The target is a zinc-ribbon domain-containing protein from Massilicoli timonensis.

Target sequence: MMILYSWGTKVKKSTYLGLRPCANCDGYTHYYLFRQVRYFSIFYIPIIQFTKSYFIGCSSCMRGTQIDKTAAKEYKERYARFPTQHHLERVFEMIQTWSAKKEGKEEKAQLLQEIGKICNFSGHEEYLENLIAEIDQGKQEEAACIEES

Starting antibody Fv, numbered sequentially along each chain: VH: QVQLVQSGAEVKKPGSSVKVSCKASGGSVNNPLVSWVRQAPGQGLEWMGGINTNNGDANYAQKFQGRVTITADESTSTAYMELSSLRSEDTAVYYCARARGSSSDDIVYGSPIMDIWGQGTTVTVSS VL: QSALTQPASVSASPGQSITISCTGTSSDFGDYGLVSWYQQHPGKAPKLLIFDVSNRPSGVSHRFSGSKSGNTASLTISGLQAEDEADYYCASDNDIGLIVFGTGTKVTVL

Structure prediction before any mutation:
């Protein structure tokens, strides 16, 4: 009797890292920590799964940088309370609308107050400040993909 | 626009190996997932395996486990498929294709969404 | 056997509509049940017609439509034209990340 074995791999989104410029997509895209998950199946029943590797990158083009488990854990912890992708889509629109105004433009402090009514960037204030500055300056391609060692 | 150009036709003896290349050129490379699919004369499409070129991880169909090796060289934008212990049943056209993830779910390597295909490489295995 | 089941052939006259079925197990379609469809003319590489069950890539005619109910996906070609004479394949991502193609359907236009 032959035992039917098979192995397969899927890549899953793990942790949202925000909107960031992607040089390959020539614009802002949603960045994630991804997990490469390995499955083992006997008699067509998946019985074992484990994370084989981690990488961070653009969810649109899938270009990214492999990272080790320790770095992945740090990203997961650091971004555990980060806003969702839907929150960032709304925030991005708000910043673009604010930046495009030439008459009656509100102070940045008021923009931050309005953003705070939607979601919380506690622990990520620098990310939000940089995002606002980059959009206001018209820089969509500012080059840094997230790479933290 | 991205194009996939494969290596030329090969004639092989039973028991030998063949290595087919697939080079991406033109435009930005926005789909790092590469699949290999073959088609024997008069037969249907058969998925052999795929690779994530970001980290070199490969996934293989059960039928080819142990005989196929899929690799990639990001510096040359080239993927490779090597099939060993060739038999006459391995006579086929071998295609590479760039795969992409679905917009409606978690990203999956070896996605069934293959939107860019190479021209095919004919491999003939005969005595 | 790990192929999705399709009818071997379908024939119809120009202007008619045809539907090609693609049947597998729930394991064959995986957790997401997503299906792609491919058109292949003789001597040519396959061409993506449908992805994610029902979406058309840019440049694909509105005459092609896809659907899925349970473990059966369907490709419908309306207003059949001579150029639609080709082989058609479905494909899915199974529950462990391996791709499964259908057995293929030859469409003949008379």
């Amino acid at each position: 009797m032959m035992i039917l074995y098979s192995w397969g791999t899927k890549v899953k989104k793990s942790t949202y890292l925000g909107l960031r410029p992607c040089a390959n997509c020539d614009g802002y895209t949603h960045y994630y920590l991804f997990r490469q998950v390995r499955y083992f199946s006997i008699f067509y029943i998946p019985i074992i799964q484990f994370t084989k590797s981690y990488f961070i990158g653009c969810s649109s083009c899938m270009r990214g940088t492999q990272i080790d488990k320790t770095a992945a854990k740090e990203y997961k912890e650091r971004y555990a309370r980060f806003p969702t992708q839907h929150h960032l889509e709304r925030v991005f629109e708000m910043i673009q609308t604010w930046s495009a105004k030439k008459e009656g433009k509100e102070e940045k402090a008021q923009l931050l107050q309005e953003i705070g009514k939607i979601c919380n960037f506690s622990g990520h204030e620098e990310y939000l400040e940089n995002l606002i500055a980059e959009i206001d300056q018209g820089k969509q391609e500012e080059a840094a993909c997230i790479e933290e060692s | 626009q991205v194009q996939l150009v494969q290596s030329g036709a090969e004639v092989k003896k039973p028991g030998s190996s063949v290595k087919v290349s697939c080079k991406a050129s033109g435009g930005s490379v926005n789909n790092p997932l590469v699949s290999w699919v073959r088609q024997a004369p008069g037969q249907g499409l058969e998925w052999m395996g795929g690779i994530n070129t970001n980290n070199g991880d490969a996934n293989y169909a059960q039928k080819f486990q142990g005989r196929v090796t899929i690799t990639a060289d990001e510096s040359t934008s080239t993927a490779y498929m090597e099939l060993s212990s060739l038999r006459s049943e391995d006579t086929a056209v071998y295609y590479c294709a760039r795969a992409r993830g679905s917009s409606s779910d978690d990203i999956v390597y070896g996605s069934p969404i293959m939107d860019i295909w190479g021209q095919g490489t004919t491999v003939t295995v005969s005595s | 056997q790990s192929a999705l089941t399709q009818p071997a052939s379908v024939s119809a006259s120009p202007g008619q509509s045809i539907t090609i079925s693609c049947t597998g197990t729930s394991s064959d379609f995986g957790d997401y049940g997503l299906v792609s469809w491919y058109q292949q003319h003789p001597g040519k590489a396959p061409k993506l017609l449908i992805f994610d069950v029902s979406n058309r890539p840019s440049g694909v005619s509105h005459r092609f439509s896809g659907s899925k109910s349970g473990n059966t996906a369907s490709l419908t070609i309306s207003g059949l034209q001579a150029e639609d004479e080709a082989d058609y394949y479905c494909a899915s991502d199974n529950d462990i990340g391996l791709i499964v193609f259908g057995t293929g359907t030859k469409v003949t236009v008379l």

All structures and binding effects described here are predicted by computation, not measured in a laboratory.

The first round changes heavy-chain Leu33 to Ile, Asn52 to Phe and Asp106 to Glu. Predicted affinity rises, and this design becomes the reference. Ile33 reaches target Met62, while Phe52 replaces a loosely placed amide with a ring against target Val11 and Phe55. Glu106 only grazes the target. Covering these hydrophobic side chains plausibly helps, though no single mutation can be credited.

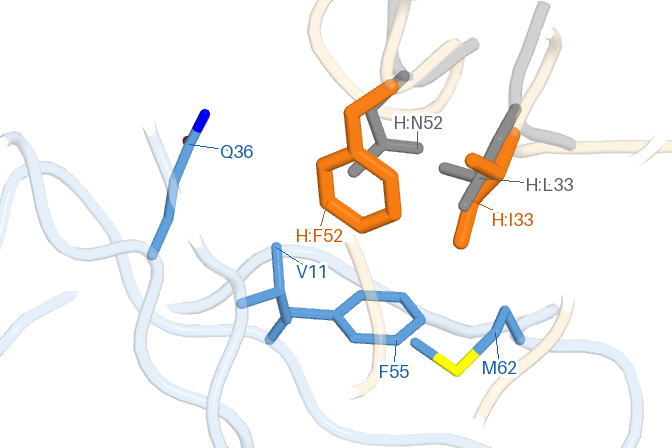
Heavy-chain Asn52 to Phe and Leu33 to Ile near target Val11, Phe55 and Met62, with old side chains gray, new ones orange and target residues blue. Each close-up shows one of several predicted models, with close polar atoms joined by dashes; some don't hold up in repeat predictions, and the text doesn't count them.

Next, heavy-chain Phe52 to His is paired with light-chain Leu98 to Phe. The design is far less likely to bind, by the model, and its placement on the target is too uncertain to assign contacts. A more polar ring may suit target Val11 and Phe55 poorly, but the added bulk at light-chain 98 could equally be responsible.

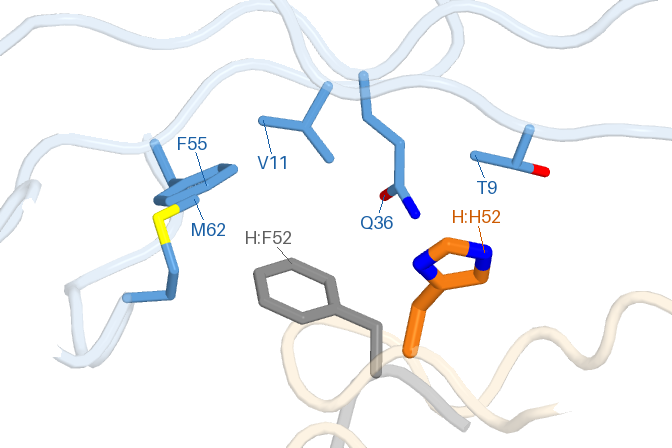
Heavy-chain Phe52 to His, with target Thr9, Val11, Gln36, Phe55 and Met62.

With heavy-chain Asn55 to Leu and light-chain Tyr32 to His, the antibody is expected to be a stronger binder, and both mutations enter the reference. Leu55 gives up a hydrogen bond to target Gln36 and instead rests against Gln36 and Phe55, extending the nonpolar cover beside heavy-chain Phe52. His32, like the tyrosine, only skims target Lys12. The contacts point toward the leucine, without isolating it.

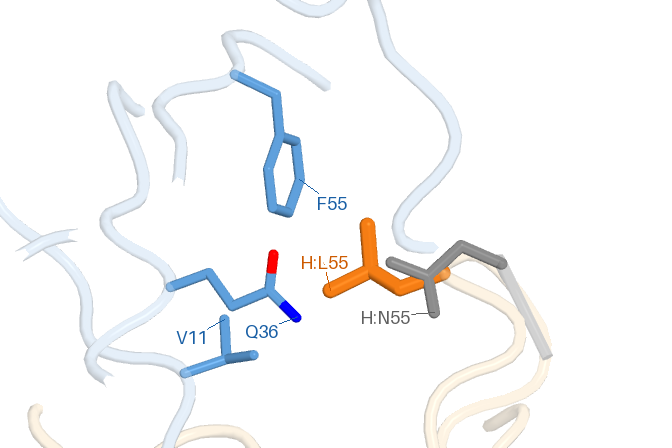
Heavy-chain Asn55 to Leu near target Val11, Gln36 and Phe55, with the old binder overlaid on the new pose.

The following round makes heavy-chain Asp57 to Ala, Asn59 to His and Asp105 to Gln. Predicted affinity falls sharply. Ala57 cannot keep the aspartate's hydrogen bonds to target Thr9 and Gln36 or its salt bridge to Arg38, and Gln105 loses a salt bridge to target Lys13. His59 retains the hydrogen bond to the backbone of target Thr9. Stripping polar partners from this basic surface is the likely cost.

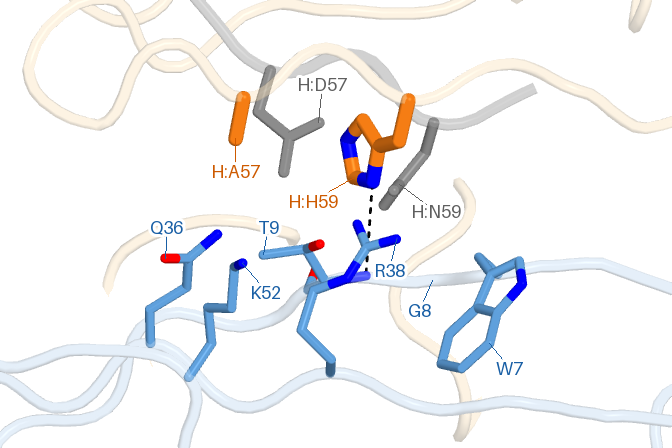
Heavy-chain Asn59 to His and Asp57 to Ala, with target Thr9, Gln36, Arg38 and Lys52.

Heavy-chain Leu55 to Tyr, made alone, leaves predicted affinity about level, so the reference keeps leucine. The tyrosine still meets target Phe55, extends along Met62, Arg63 and Gly64, and hydrogen-bonds to the backbone there. The position evidently has room for a ring, but burying a hydroxyl may cost as much as the new contacts return.

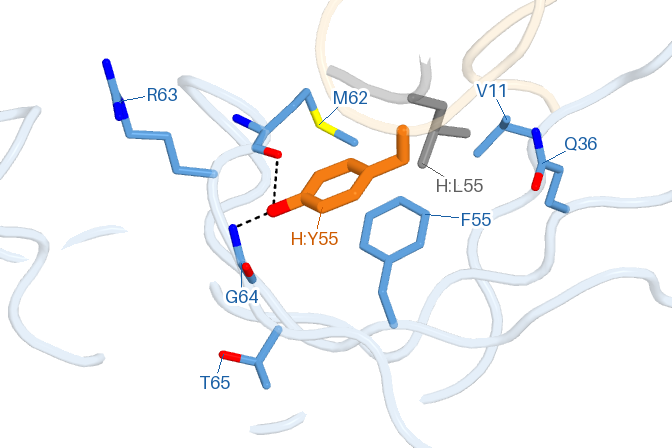
Heavy-chain Leu55 to Tyr, with target Gln36, Phe55, Met62, Arg63 and Gly64.

Heavy-chain Gly110 to Leu with light-chain Leu98 to His gives a design expected to bind more weakly. His98 gains a hydrogen bond to the backbone of target Trp7, but Leu110 finds no lasting partner, and heavy-chain Glu106 loses its backbone pairing with target Lys13. Replacing a flexible glycine may disturb the CDR-H3 loop, although the histidine could also contribute.

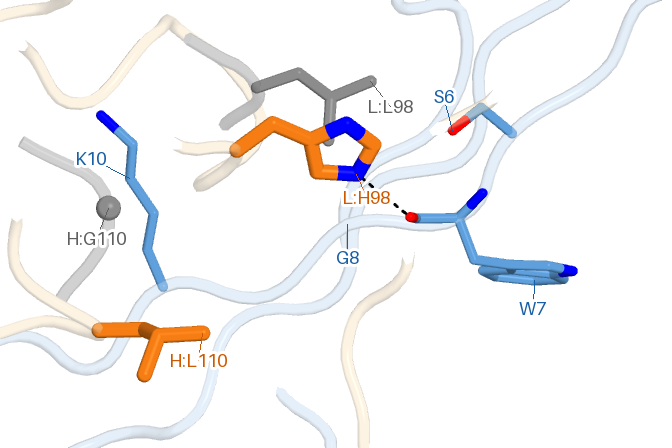
Light-chain Leu98 to His and heavy-chain Gly110 to Leu, with target Ser6, Trp7, Gly8 and Lys10.

Light-chain Leu98 to Glu, on its own, makes binding much less likely in the model. The leucine only brushed target Trp7 and Gly8, yet its replacement shifts the whole pose, and heavy-chain Tyr109 loses its backbone hydrogen bond with target Val11. The leucine may support the binding loops, a job for which a charged side chain is ill suited.

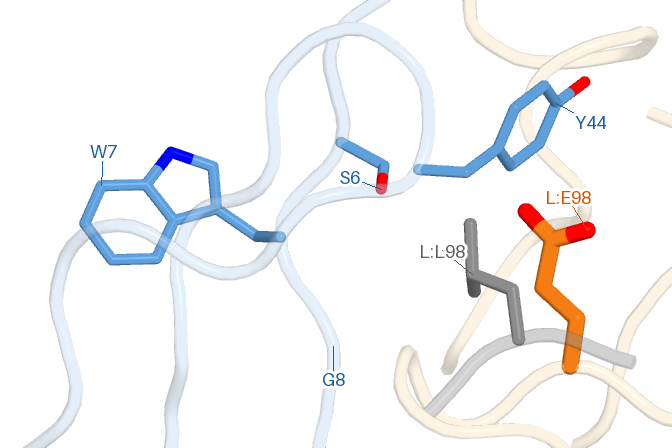
Light-chain Leu98 to Glu, with target Ser6, Trp7, Gly8 and Tyr44.

Combining heavy-chain Asp57 to Gln with light-chain Ile96 to Met lowers predicted affinity. Gln57 keeps a hydrogen bond to target Gln36 but has no charge to pair with Arg38. The branched Ile96 lay among target Ser6, Trp7, Tyr39 and Ile47, whereas the more flexible methionine moves toward Ser41 and Tyr44. Either change could account for the decline.

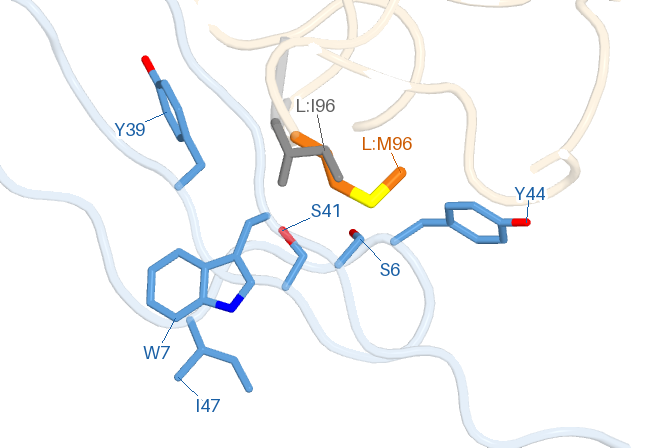
Light-chain Ile96 to Met, with target Ser6, Trp7, Tyr39, Ser41, Tyr44 and Ile47.

When light-chain Asp31 to Met accompanies light-chain Ile96 to Gly, a much weaker binder is expected. Met31 forfeits salt bridges to target Lys10 and Lys12, and glycine has no side chain to fill the space beside target Trp7 and Tyr39. An electrostatic anchor and a hydrophobic one disappear together, so their shares cannot be separated.

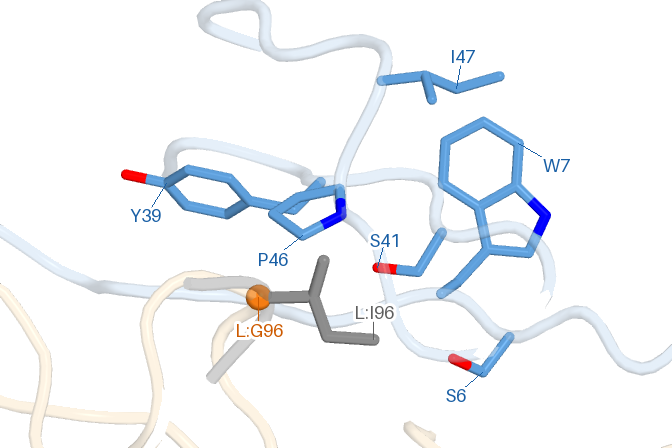
Light-chain Ile96 to Gly, with target Ser6, Trp7, Tyr39, Ser41, Pro46 and Ile47.

The single mutation light-chain Leu98 to Ala makes the design less likely to bind, by the model. Alanine stays clear of the target, and heavy-chain Glu106 and Val108 lose their backbone hydrogen bonds with target Lys13 and Val11. Since no charge is introduced, the leucine's bulk itself seems to matter, perhaps by holding the neighboring CDR-H3 in place.

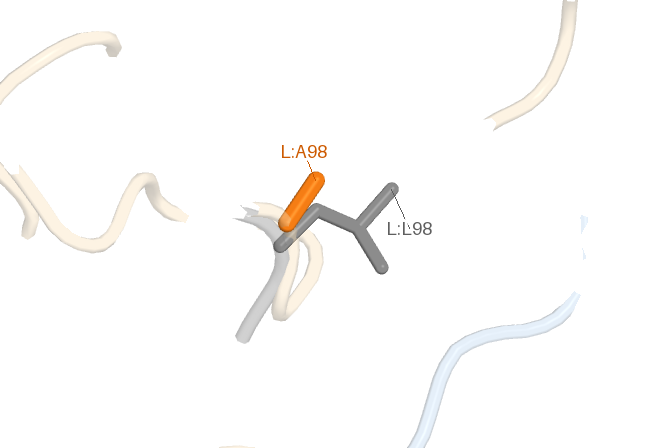
Light-chain Leu98 to Ala, with the old binder overlaid on the new pose and no target residue near enough to draw.

Another round takes heavy-chain Phe52 to Asn and light-chain Ile96 to Met. Predicted affinity drops steeply. Asn52 abandons the ring's contacts with target Val11 and Met62, and the CDR-H3 backbone pairing loosens, while Met96 lies against target Trp7, Tyr39 and Pro46. The methionine's earlier appearance came with a smaller decline, which suggests, without proving, that heavy-chain 52 needs a hydrophobic side chain.

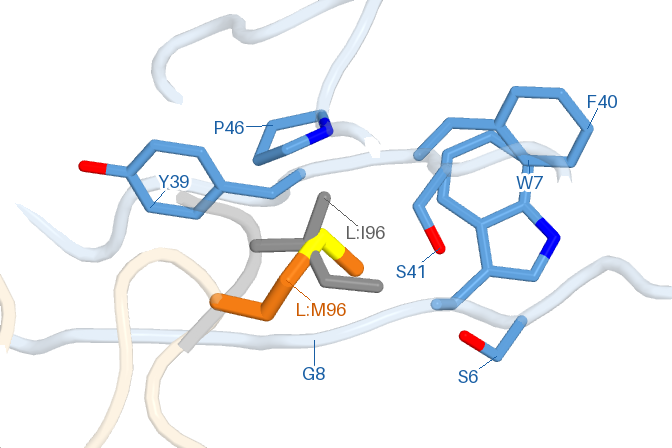
Light-chain Ile96 to Met, with target Trp7, Tyr39, Phe40, Ser41 and Pro46.

Heavy-chain Ser103 to Asp raises predicted affinity by itself and is carried into the reference. Neither residue holds a contact with the target, so the effect appears indirect. Heavy-chain Glu106 gains a salt bridge to target Lys12, and heavy-chain Asn30 settles against target Cys61. The aspartate may adjust the loop's shape or add attraction toward the lysine-rich strand.

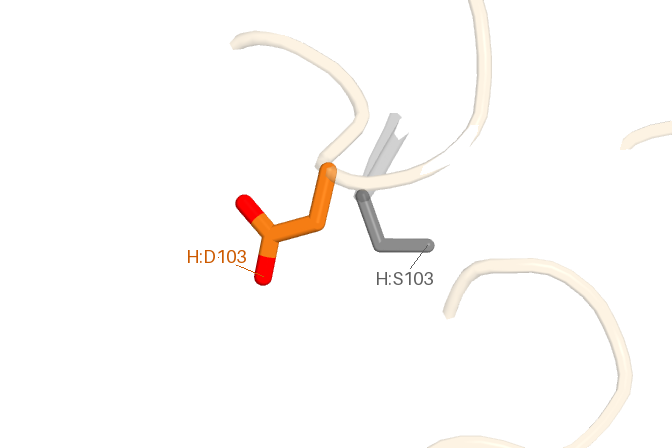
Heavy-chain Ser103 to Asp, with no target residue near enough to draw.

After heavy-chain Leu55 to Asn and Val108 to Trp, the antibody is expected to be a weaker binder. Asn55 recovers its hydrogen bond to target Gln36 but leaves Phe55. Val108 paired its backbone with target Val11 and fitted among Val11, Lys13, Phe34 and Met62; the tryptophan touches only Lys10. The indole is probably too large for that niche, and heavy-chain Glu106 also loses its hold on target Lys12 and Lys13.

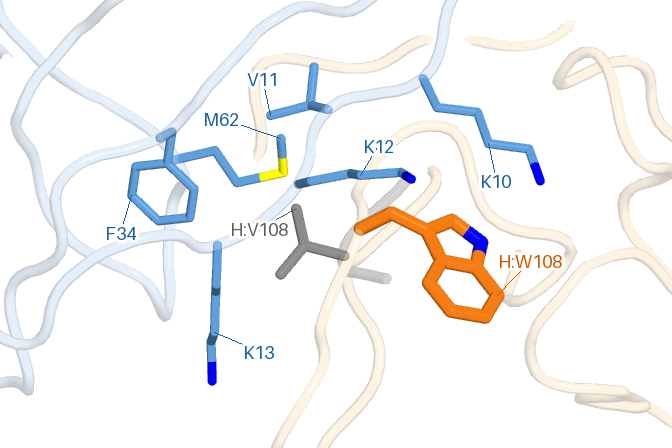
Heavy-chain Val108 to Trp, with target Lys10, Val11, Lys12, Lys13, Phe34 and Met62.

Light-chain Asp93 to Glu and Leu98 to Ile, both conservative mutations, together reduce predicted affinity. Glu93 remains beside target Lys10 but no longer forms the salt bridge, and Ile98 stays at the fringe of target Trp7. Keeping the charge or the hydrophobicity seems insufficient when side-chain length or branching changes.

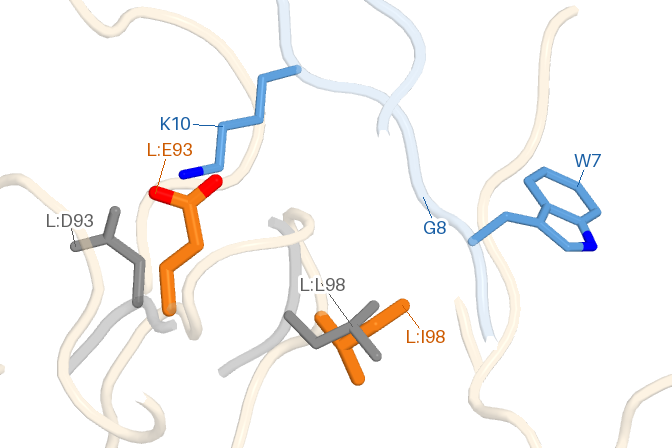
Light-chain Asp93 to Glu and Leu98 to Ile, with target Trp7, Gly8 and Lys10.

The model rates binding less likely with heavy-chain Ile107 to Met and light-chain Asn94 to Glu. Met107 leans on target Lys10 as the isoleucine did, and Glu94 approaches that lysine without forming a salt bridge. These contacts explain little, although heavy-chain Glu106 and light-chain His32 both lose polar links to target Lys12.

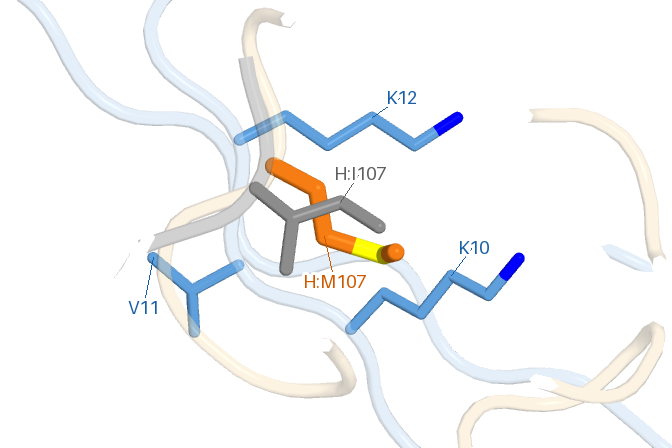
Heavy-chain Ile107 to Met, with target Lys10, Val11 and Lys12.

Heavy-chain Phe52 to Leu and Asp57 to Thr then join light-chain Asp95 to Gly. Predicted affinity rises, and the reference takes all three. Leu52 contacts both target Val11 and Met62, so an aromatic ring appears unnecessary. Thr57 sits against target Thr9 and keeps the hydrogen bond to Gln36, while surrendering salt bridges to Arg38 and Lys52. Gly95 trades contact with target Ile47 for a backbone hydrogen bond to Lys10. In this combination, close fit seems to outweigh the lost charges.

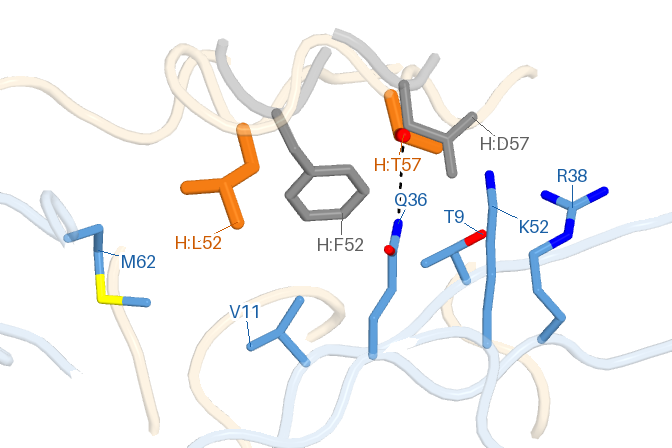
Heavy-chain Asp57 to Thr and Phe52 to Leu, with target Thr9, Val11, Gln36, Arg38, Lys52 and Met62.

Heavy-chain Thr57 to Asp and Val108 to Thr, with light-chain Gly95 to Asp, yield what is expected to be a far weaker binder. Asp57 regains a salt bridge to target Lys52, and Asp95 returns to target Ile47. Thr108, though shaped like valine, leaves target Phe34 and Met62 for Lys10, and heavy-chain Ile107 takes over the backbone bond to target Val11. A hydroxyl in a hydrophobic niche may have pushed the loop out of register, but the two reversions share the suspicion.

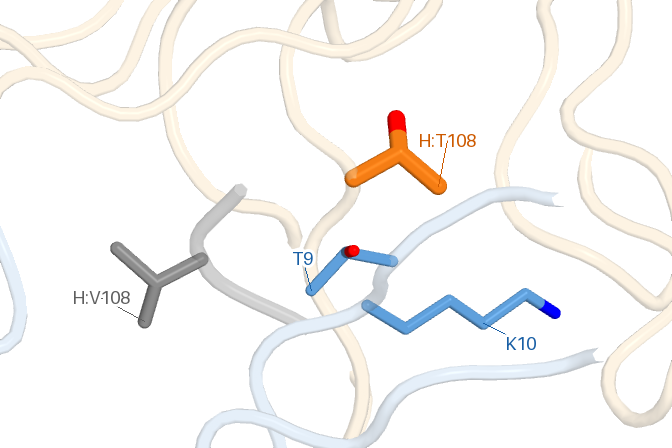
Heavy-chain Val108 to Thr near target Thr9 and Lys10, with the old binder overlaid on the new pose.

The best design overall is the reference that introduced heavy-chain Leu52 and Thr57 and light-chain Gly95. It also carries heavy-chain Ile33, Leu55, Asp103 and Glu106 and light-chain His32. Its interface is confidently modelled, and it is expected to bind far more strongly than the starting antibody.

Final sequence: VH: QVQLVQSGAEVKKPGSSVKVSCKASGGSVNNPIVSWVRQAPGQGLEWMGGILTNLGTANYAQKFQGRVTITADESTSTAYMELSSLRSEDTAVYYCARARGSDSDEIVYGSPIMDIWGQGTTVTVSS VL: QSALTQPASVSASPGQSITISCTGTSSDFGDHGLVSWYQQHPGKAPKLLIFDVSNRPSGVSHRFSGSKSGNTASLTISGLQAEDEADYYCASDNGIGLIVFGTGTKVTVL

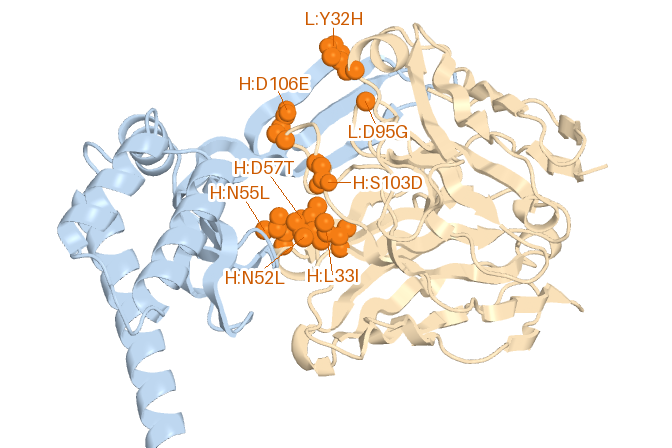
The final complex, with the target pale blue, the binder pale orange and side chains that differ from the start as orange spheres.

Against this target, the predictions favor backbone pairing along the strand from Thr9 to Lys13, supplied by heavy-chain Glu106, Val108 and Tyr109 and light-chain Ile96. Beside that strand, target Val11, Phe34, Phe55 and Met62 call for nonpolar partners: Leu or Phe at heavy-chain 52, Leu or Tyr at 55, and a compact Val at 108. Light-chain Ile96 suits the patch around target Tyr39 and Pro46, and the flexible light-chain Gly95 offers its backbone to target Lys10.

The favored polar contacts are precisely placed. Light-chain Asp93 pairs with target Lys10, heavy-chain Glu106 with target Lys12, and heavy-chain Thr57 with target Gln36, where a hydrogen bond may matter more than a charge. Heavy-chain Asp103 helps from outside the interface. The predictions discourage polar residues at heavy-chain 52, bulk or a hydroxyl at heavy-chain 108, and Met or Gly at light-chain 96, though all were tested alongside other mutations. Most directly, they favor keeping light-chain Leu98, which hardly meets the target yet is replaced only in designs with lower predicted affinity.